The target is an Sm domain-containing protein from unclassified Theionarchaea. Its binding site combines the N-terminal helix with neighbouring strands, rich in charged residues, and an acidic loop.

Target sequence: MSRLTIAKLQEYTEHHISVLVEGGEVFTGKLKEFDDNVLVLDDIVDSRGNKGKELLVSFSNVLWVVLED

The binder is an antibody Fv, which starts as: VH: QVQLVQSGAEVKKPGASVKVSCKASGYGVSDYALSWVRQAPGQGIEWMGWISARYGLTNYAQKVQGRVTMTTDRSTSTAYMDLRSLRSDDTAVYYCARGYSSYLRGVLTIFSMDVWGQGTTVTVSS VL: DVVMTQSPLSLPVTLGQPASISCRSSQSLVNDYGVTFLNWFQQRPGQSPRRLIYKVSNRDSGVPDRFSGSGSGTDFTLKISRVEAEDVGFYYCMQSTHSPITFGGGTKVEIK

Predicted structure:
Amino acid sequence: MSRLTIAKLQEYTEHHISVLVEGGEVFTGKLKEFDDNVLVLDDIVDSRGNKGKELLVSFSNVLWVVLED
Amino acid sequence: QVQLVQSGAEVKKPGASVKVSCKASGYGVSDYALSWVRQAPGQGIEWMGWISARYGLTNYAQKVQGRVTMTTDRSTSTAYMDLRSLRSDDTAVYYCARGYSSYLRGVLTIFSMDVWGQGTTVTVSS
Amino acid sequence: DVVMTQSPLSLPVTLGQPASISCRSSQSLVNDYGVTFLNWFQQRPGQSPRRLIYKVSNRDSGVPDRFSGSGSGTDFTLKISRVEAEDVGFYYCMQSTHSPITFGGGTKVEIK
Repeated sequence: MSRLTIAKLQEYTEHHISVLVEGGEVFTGKLKEFDDNVLVLDDIVDSRGNKGKELLVSFSNVLWVVLED
Repeated sequence: QVQLVQSGAEVKKPGASVKVSCKASGYGVSDYALSWVRQAPGQGIEWMGWISARYGLTNYAQKVQGRVTMTTDRSTSTAYMDLRSLRSDDTAVYYCARGYSSYLRGVLTIFSMDVWGQGTTVTVSS
Repeated sequence: DVVMTQSPLSLPVTLGQPASISCRSSQSLVNDYGVTFLNWFQQRPGQSPRRLIYKVSNRDSGVPDRFSGSGSGTDFTLKISRVEAEDVGFYYCMQSTHSPITFGGGTKVEIK
């Protein structure tokens, strides 16, 4: 994971972000935690408005991240 | 509604142990890192340690190293802080507080403490 | 350990007037990625601490906009633009950039 990516993810912890994953689904959630391989989002909403508690997604399955608020 | 609810006040003698509980509701206790801090009467806030159940890691302040054990019980969504060999200077209000974190290249960083328990008064007197 | 020094230790203020609290660290709180984990907490009499500000200047949810945080490196400030009666209590800065986590000694805000 690049230095720029780590800096942005640390900056946006506790903020809402949107991730586009392989298969074309977009999830919006609060950036709760991350490690070298995985993003963990809380308070998840999918593109249809369905809600979830937590999303663990591998960086290898993430196509785009939108930094919101 | 996210809450941390702690166990009730304790009165102990020097040399005893105390185990303070911290029950997470509105989220699972293992979903966030959890810090423990204390505040002696009329004093500031002293960090005691944190636990990350997700990564199976603990980190304890030097002052309590060897006397403290922090654990979680996922089935009851409850964290525990066990402080042994109590002394009179362990008299304080003990707080649990959850936080956001990252775990990069073997280093866990806790960014903040966003939700706090109500506190547990522990009095150690002879 | 990073020493966090707050000033003043006691801050009597008049209702409706501004208040400013300083927090200084013994070393830079900017991490290797350029992020600063400097936080401010309020503790009202008889209550547990409540987070006001995280990452220097981000106001927590439900915190009135009269509270603002600023600063960089080793020098940080919490400002209350117009002090209200409910703002009485202790204020603490905390850094988590470096291990171990350390708190400032606190500042007592009281109405004179």

Every structure and outcome here is a computational prediction, and none has been measured. H: and L: mark the binder's heavy and light chains, numbered sequentially along each chain, while target residues have no prefix. Each mutant is compared with the template, the best design so far, and its substitutions are carried forward only if it ranks higher.

## Mutant 1: H:D114->K and L:K55->N

These substitutions in CDR-H3 and CDR-L2 leave the ranking about the same. H:D114 sits near the acidic E14, but lysine there lies near K30, exchanging one like-charge pairing for another. L:N55 loses the lysine's hydrogen bonds to Q10, E11 and T13. Elsewhere, H:Y27 and H:Y100 gain packing while L:D60 approaches E14, so gains and losses may cancel.

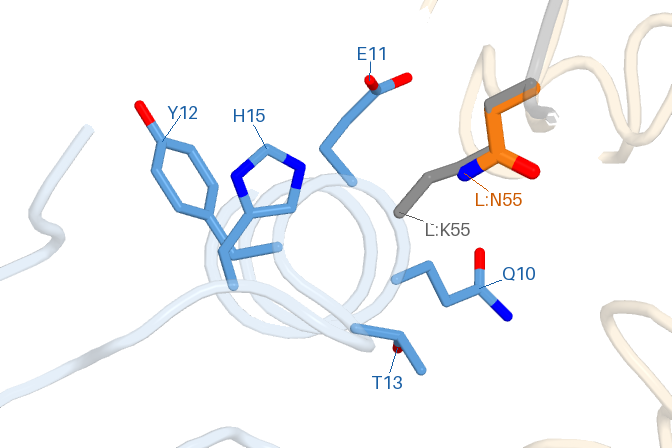
L:K55->N beside Q10, E11 and T13, with the old side chain gray, the new one orange and target residues blue. Throughout, dashed lines are the polar contacts of just the one model drawn; some don't hold up in repeat predictions, and the text doesn't count them.

## Mutant 2: L:Y54->D and L:K55->N

This pair ranks lower. No reliable pose emerges, but in the template the framework residue L:Y54 rests against E14, where aspartate would put one acid beside another. That is a plausible cause, although the loss of the L:K55 hydrogen bonds may contribute.

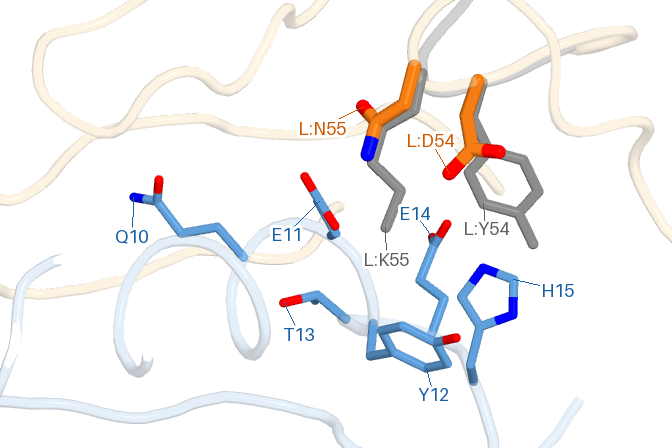
L:Y54->D and L:K55->N with the target stretch from Q10 to H15.

## Mutant 3: H:Y103->S

Serine at this CDR-H3 position makes no clear difference to predicted binding. Both residues form a backbone-to-backbone hydrogen bond with F34, which suggests that the tyrosine ring is dispensable. The template keeps H:Y103.

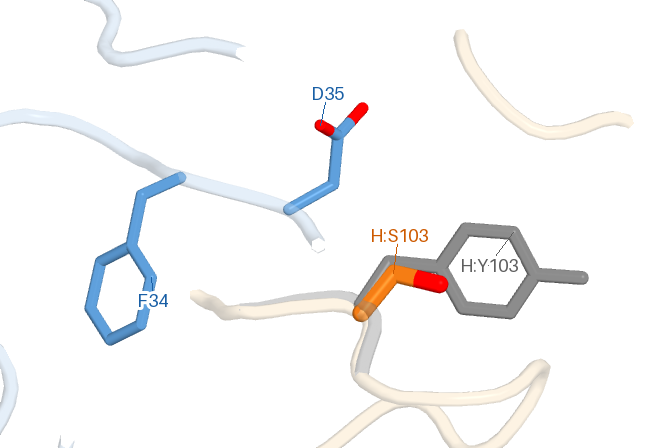
H:Y103->S next to F34 and D35.

## Mutant 4: H:R54->K and H:Y103->S

Together these give a poorer predicted binder, with an uncertain pose. The serine is tolerated alone, so suspicion falls on the CDR-H2 substitution. H:R54 forms salt bridges with E33 and E54, and the shorter lysine probably cannot span those acids as a broad guanidinium group can.

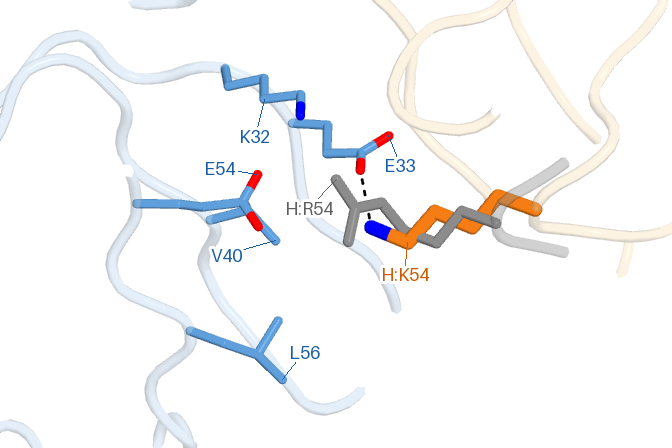
H:R54->K among K32, E33 and E54.

## Mutant 5: H:F111->M

The modelled interface improves with this CDR-H3 substitution, and the mutant becomes the template. Methionine lies against Q10 and T13 just as phenylalanine does. Around it, H:Y100 gains contact with T13, while L:K55 loses a hydrogen bond to that residue. A flexible side chain may fit the end of the helix more comfortably than a rigid ring.

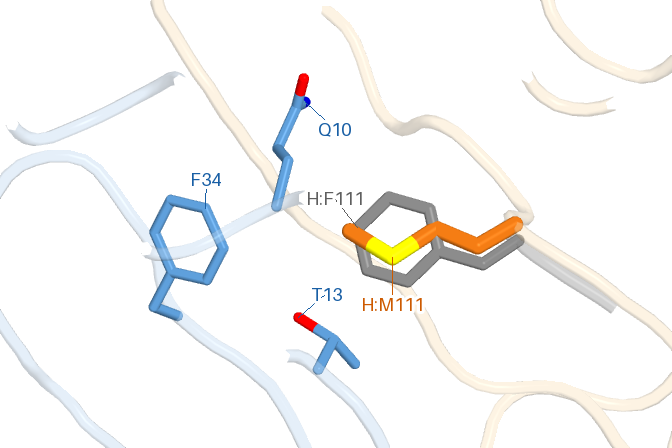
H:F111->M with Q10, T13 and F34.

## Mutant 6: H:Y100->W

Enlarging this CDR-H3 aromatic is predicted to weaken binding. Either ring touches T13, E14, K30 and K32, but tyrosine hydrogen-bonds to K30 and tryptophan to E14. The bond to K30 may be worth more, or the indole may fit less well.

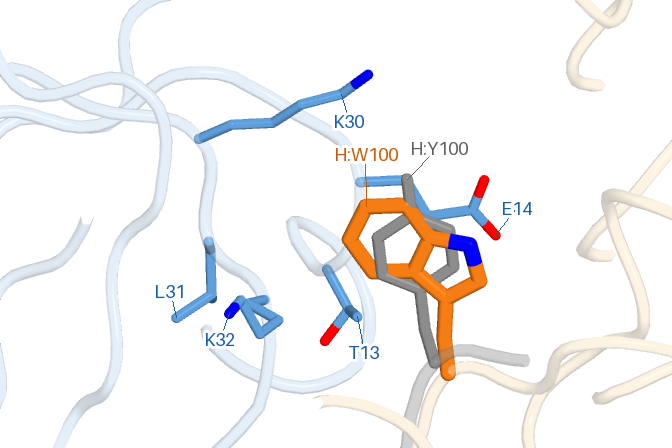
H:Y100->W amid T13, E14, K30 and K32.

## Mutant 7: H:Y103->W

Tryptophan here ranks far lower, and the Fv cannot be placed with confidence. Since tyrosine and serine both support the main-chain bond to F34, the bulkier indole may disturb the loop conformation that presents it.

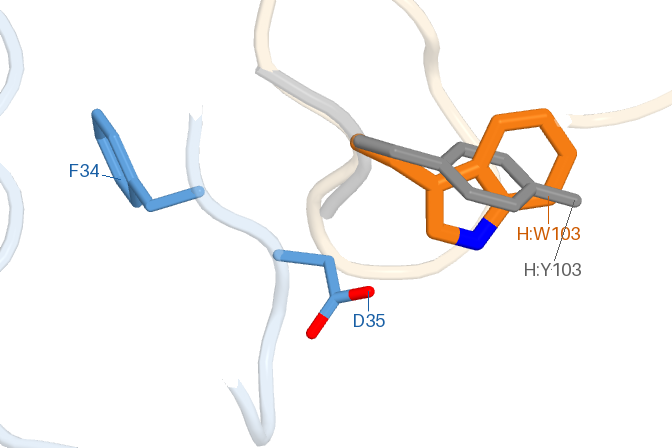
H:Y103->W near F34 and D35.

## Mutant 8: H:Y103->N and L:K55->S

This mutant is a much poorer predicted binder and has no dependable pose. Serine is probably too short to reach the backbone of Q10, E11 and T13 as L:K55 does, and asparagine could alter the loop at F34. Both positions have changed before without a net penalty, so the size of the drop is unexplained.

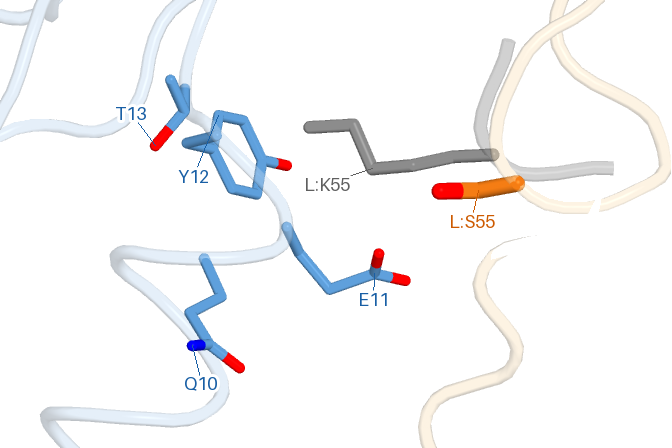
L:K55->S beside Q10 to T13, with the mutant laid onto the template's pose.

## Mutant 9: L:F37->L

With leucine at this CDR-L1 position, the modelled interface deteriorates. Phenylalanine presses against Q10, whereas leucine makes no persistent contact with the target. L:Y33 also loses its packing with R3, and L:V35 with A7, so the ring may help position the rest of the loop.

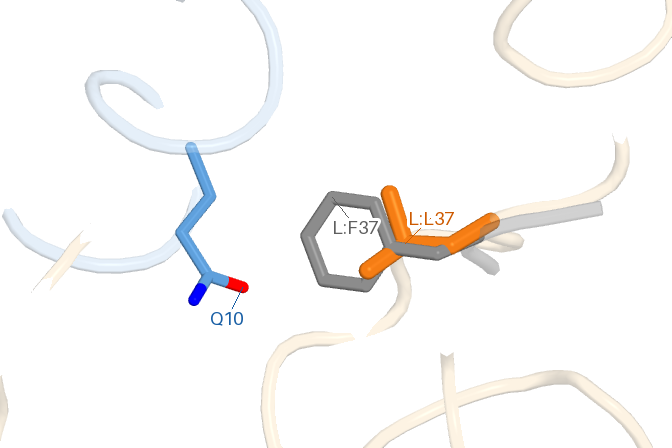
L:F37->L opposite Q10.

## Mutant 10: H:R105->Y and L:Y33->V

These substitutions in CDR-H3 and CDR-L1 are predicted to strengthen binding, and both enter the template. H:Y105 keeps the arginine's backbone hydrogen bond to D36 and adds packing against that residue. L:V33 covers R3, I6 and A7 as the tyrosine does, so a compact hydrophobic group seems sufficient on this helix face. Either substitution, or both, could supply the gain.

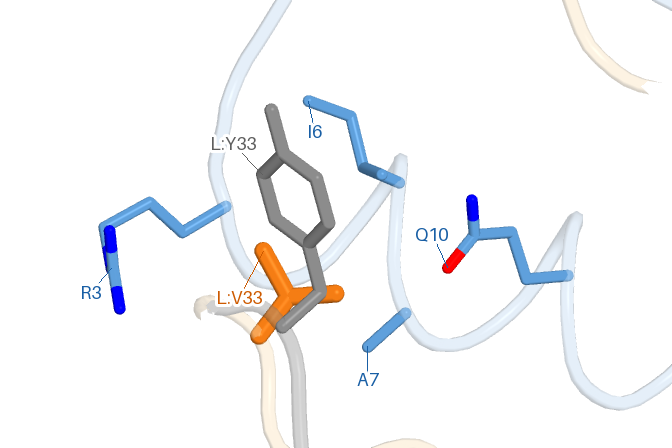
L:Y33->V along R3, I6, A7 and Q10.

## Mutant 11: L:F37->D

Aspartate ranks far below the template and leaves the pose unresolved. Like leucine, it removes the ring that lies against Q10. It also brings a charge that would be costly to bury, which may explain the larger penalty.

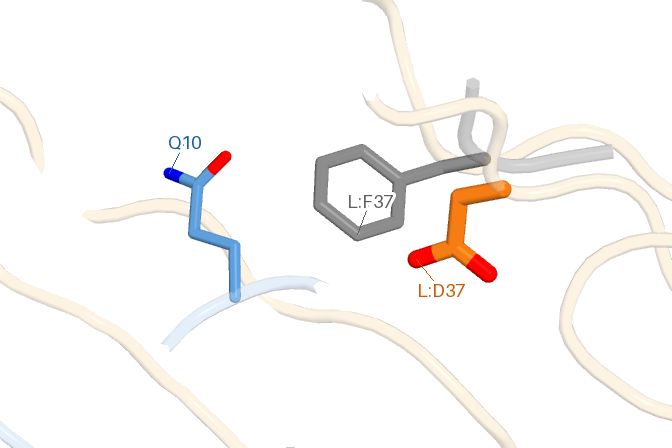
L:F37->D with Q10.

## Mutant 12: H:M111->F and L:V33->Y

Restoring these starting residues makes a poorer predicted binder. Their own packing partners stay the same, but H:Y100 loses its T13 contact and K30 hydrogen bond, and H:Y103 loses a main-chain bond to D36. New contacts from H:Y55 to E33 and L:K55 to T13 apparently do not compensate. This agrees with the benefit of H:M111 without isolating the role of L:V33.

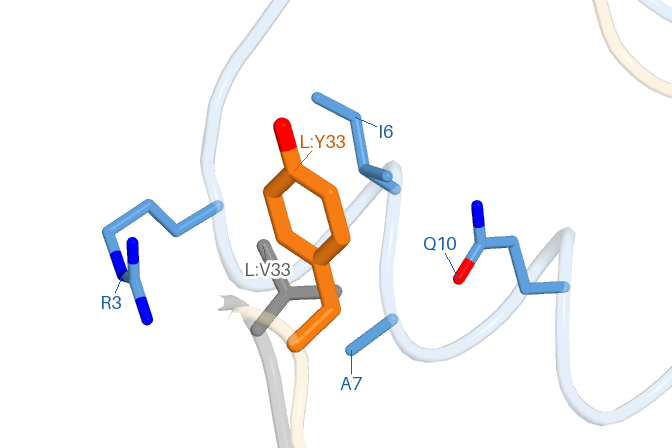
L:V33->Y facing R3, I6 and A7.

## Mutant 13: H:S102->A and H:L104->F

Predicted binding weakens sharply with this CDR-H3 pair, and no convincing pose is found. Alanine cannot make the serine's side-chain hydrogen bond to Q10, while phenylalanine may be too large for the leucine's place among I6, F34 and D35. The effects cannot be separated.

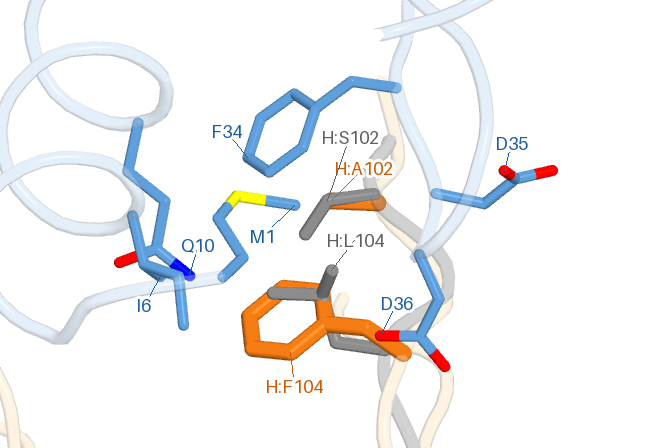
H:S102->A and H:L104->F with I6, Q10, F34 and D35.

## Mutant 14: H:L104->P

Proline gives a far lower ranking, with no settled pose. It removes the leucine side chain that meets I6, F34 and D35. It also constrains the backbone between H:Y103 and H:Y105, which could disrupt their hydrogen bonds to F34 and D36.

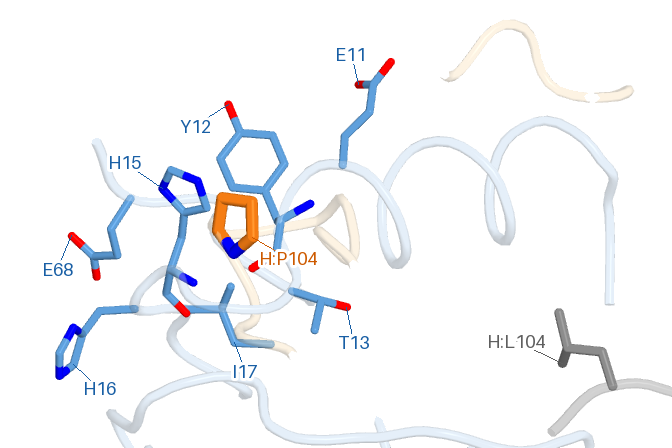
H:L104->P laid onto the template's pose, with E11, Y12, T13 and H15 among the target residues drawn.

## Mutant 15: H:S102->N

Asparagine ranks higher and joins the template. Like serine, it hydrogen-bonds to Q10 and touches F34, while H:Y105 gives up its packing with D36. The longer amide may reach Q10 with better geometry, but the contacts alone do not explain the improvement.

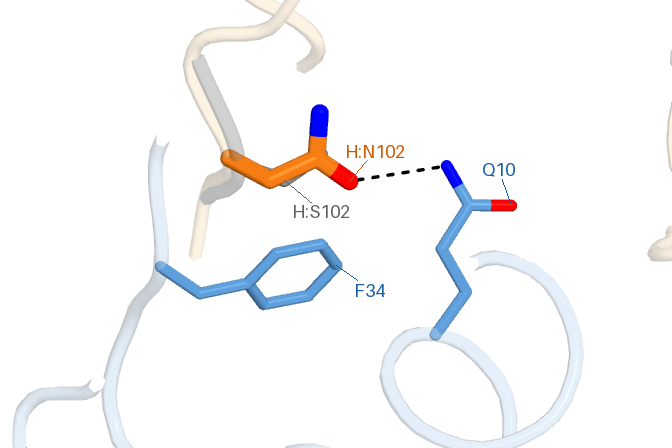
H:S102->N beside Q10 and F34.

## Mutant 16: H:L104->Y and L:N58->Y

The modelled interface deteriorates with these tyrosines. In CDR-L2, L:N58 only grazes H15, whereas L:Y58 lies against E11 and H15 and hydrogen-bonds to E11. However, H:Y104 retains only I6, losing F34 and D35, and H:Y105 loses a bond to the M1 backbone. The losses in CDR-H3 probably outweigh the new light-chain contacts.

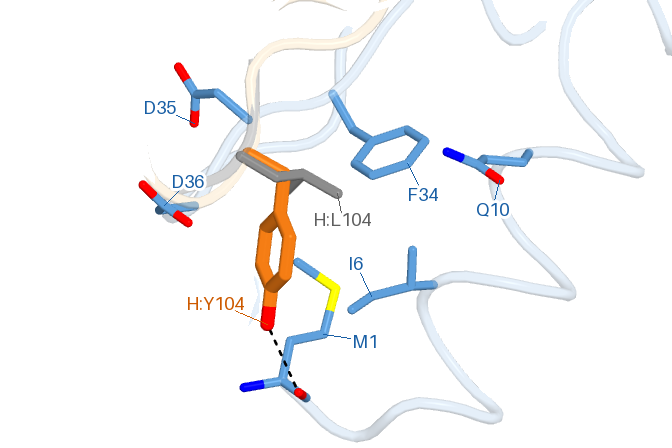
H:L104->Y with M1, I6, F34 and D35.

## Mutant 17: H:Y100->K and H:L104->Y

This combination is predicted to weaken binding greatly, and its pose is unreliable. Lysine replaces a well-packed ring with a positive charge near K30 and K32. That may compound a poor fit of H:Y104, though neither substitution is tested alone.

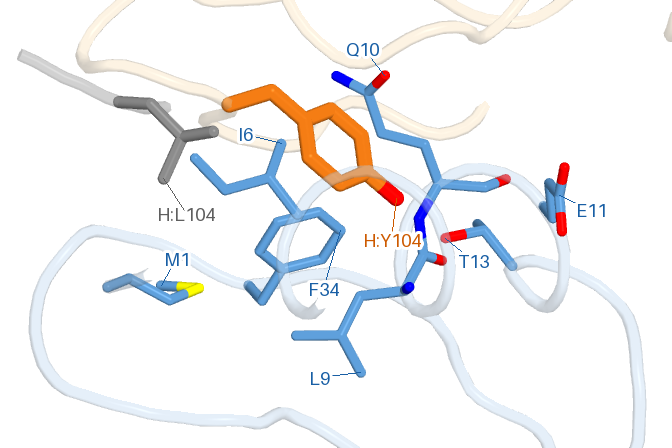
H:L104->Y near I6, Q10 and F34, with the mutant laid onto the template's pose.

## Mutant 18: L:N31->L

This CDR-L1 substitution ranks about level with the template and is not kept. Leucine gives up the asparagine's hydrogen bond to Q10 and finds no lasting contact, while L:V33 loses packing with A7 and L:K55 with E11. A new backbone hydrogen bond from L:V35 to Q10 may offset these losses.

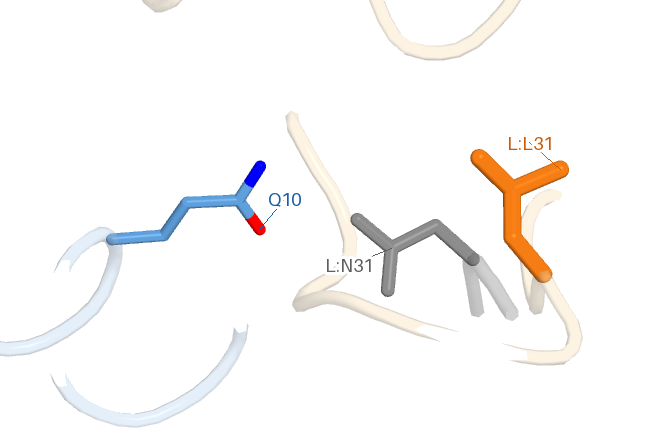
L:N31->L near Q10.

## The final design

The best design overall is mutant 15, which carries H:S102->N, H:R105->Y, H:F111->M and L:Y33->V. It ranks far higher than the start, although its interface is predicted with only moderate confidence.

Final sequence: VH: QVQLVQSGAEVKKPGASVKVSCKASGYGVSDYALSWVRQAPGQGIEWMGWISARYGLTNYAQKVQGRVTMTTDRSTSTAYMDLRSLRSDDTAVYYCARGYSNYLYGVLTIMSMDVWGQGTTVTVSS VL: DVVMTQSPLSLPVTLGQPASISCRSSQSLVNDVGVTFLNWFQQRPGQSPRRLIYKVSNRDSGVPDRFSGSGSGTDFTLKISRVEAEDVGFYYCMQSTHSPITFGGGTKVEIK

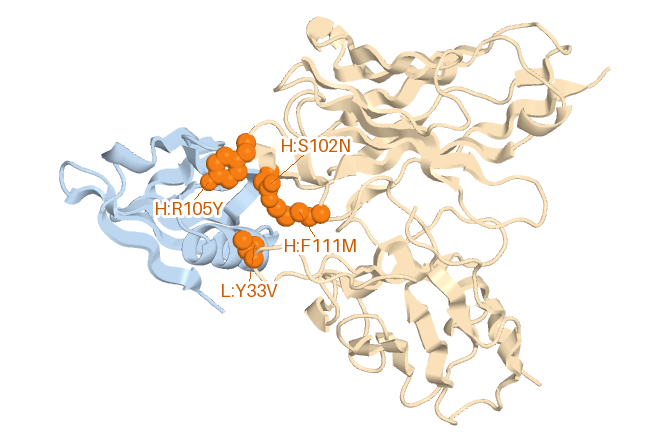
The final complex, with the target pale blue, the binder pale orange and the side chains that differ from the start as orange spheres.

## What this target wants

The predictions favor a CDR-H3 that joins the helix to the F34 to D36 segment through close packing and main-chain hydrogen bonds. They prefer tyrosine at H:100 against E14, K30 and K32, asparagine at H:102 for Q10, leucine at H:104 between I6 and F34, and flexible methionine at H:111. H:103 works through its backbone and accepts tyrosine or serine.

Along the helix, the favored light chain has an aromatic ring at L:37 against Q10. Compact valine at L:33 is favored together with tyrosine at H:105, while the hydrogen bond from L:N31 appears replaceable. On the charged strands, the models support keeping arginine at H:54 for E33 and E54 and, less directly, tyrosine at L:54 against E14.

The clearest things to avoid are tryptophan at H:100 or H:103, proline at H:104, and leucine or aspartate at L:37. Aromatics at H:104, lysine at H:100 and aspartate at L:54 also look unfavorable, though they appear only in paired substitutions. Overall, the predictions favor refining the fit of side chains while preserving their existing contacts.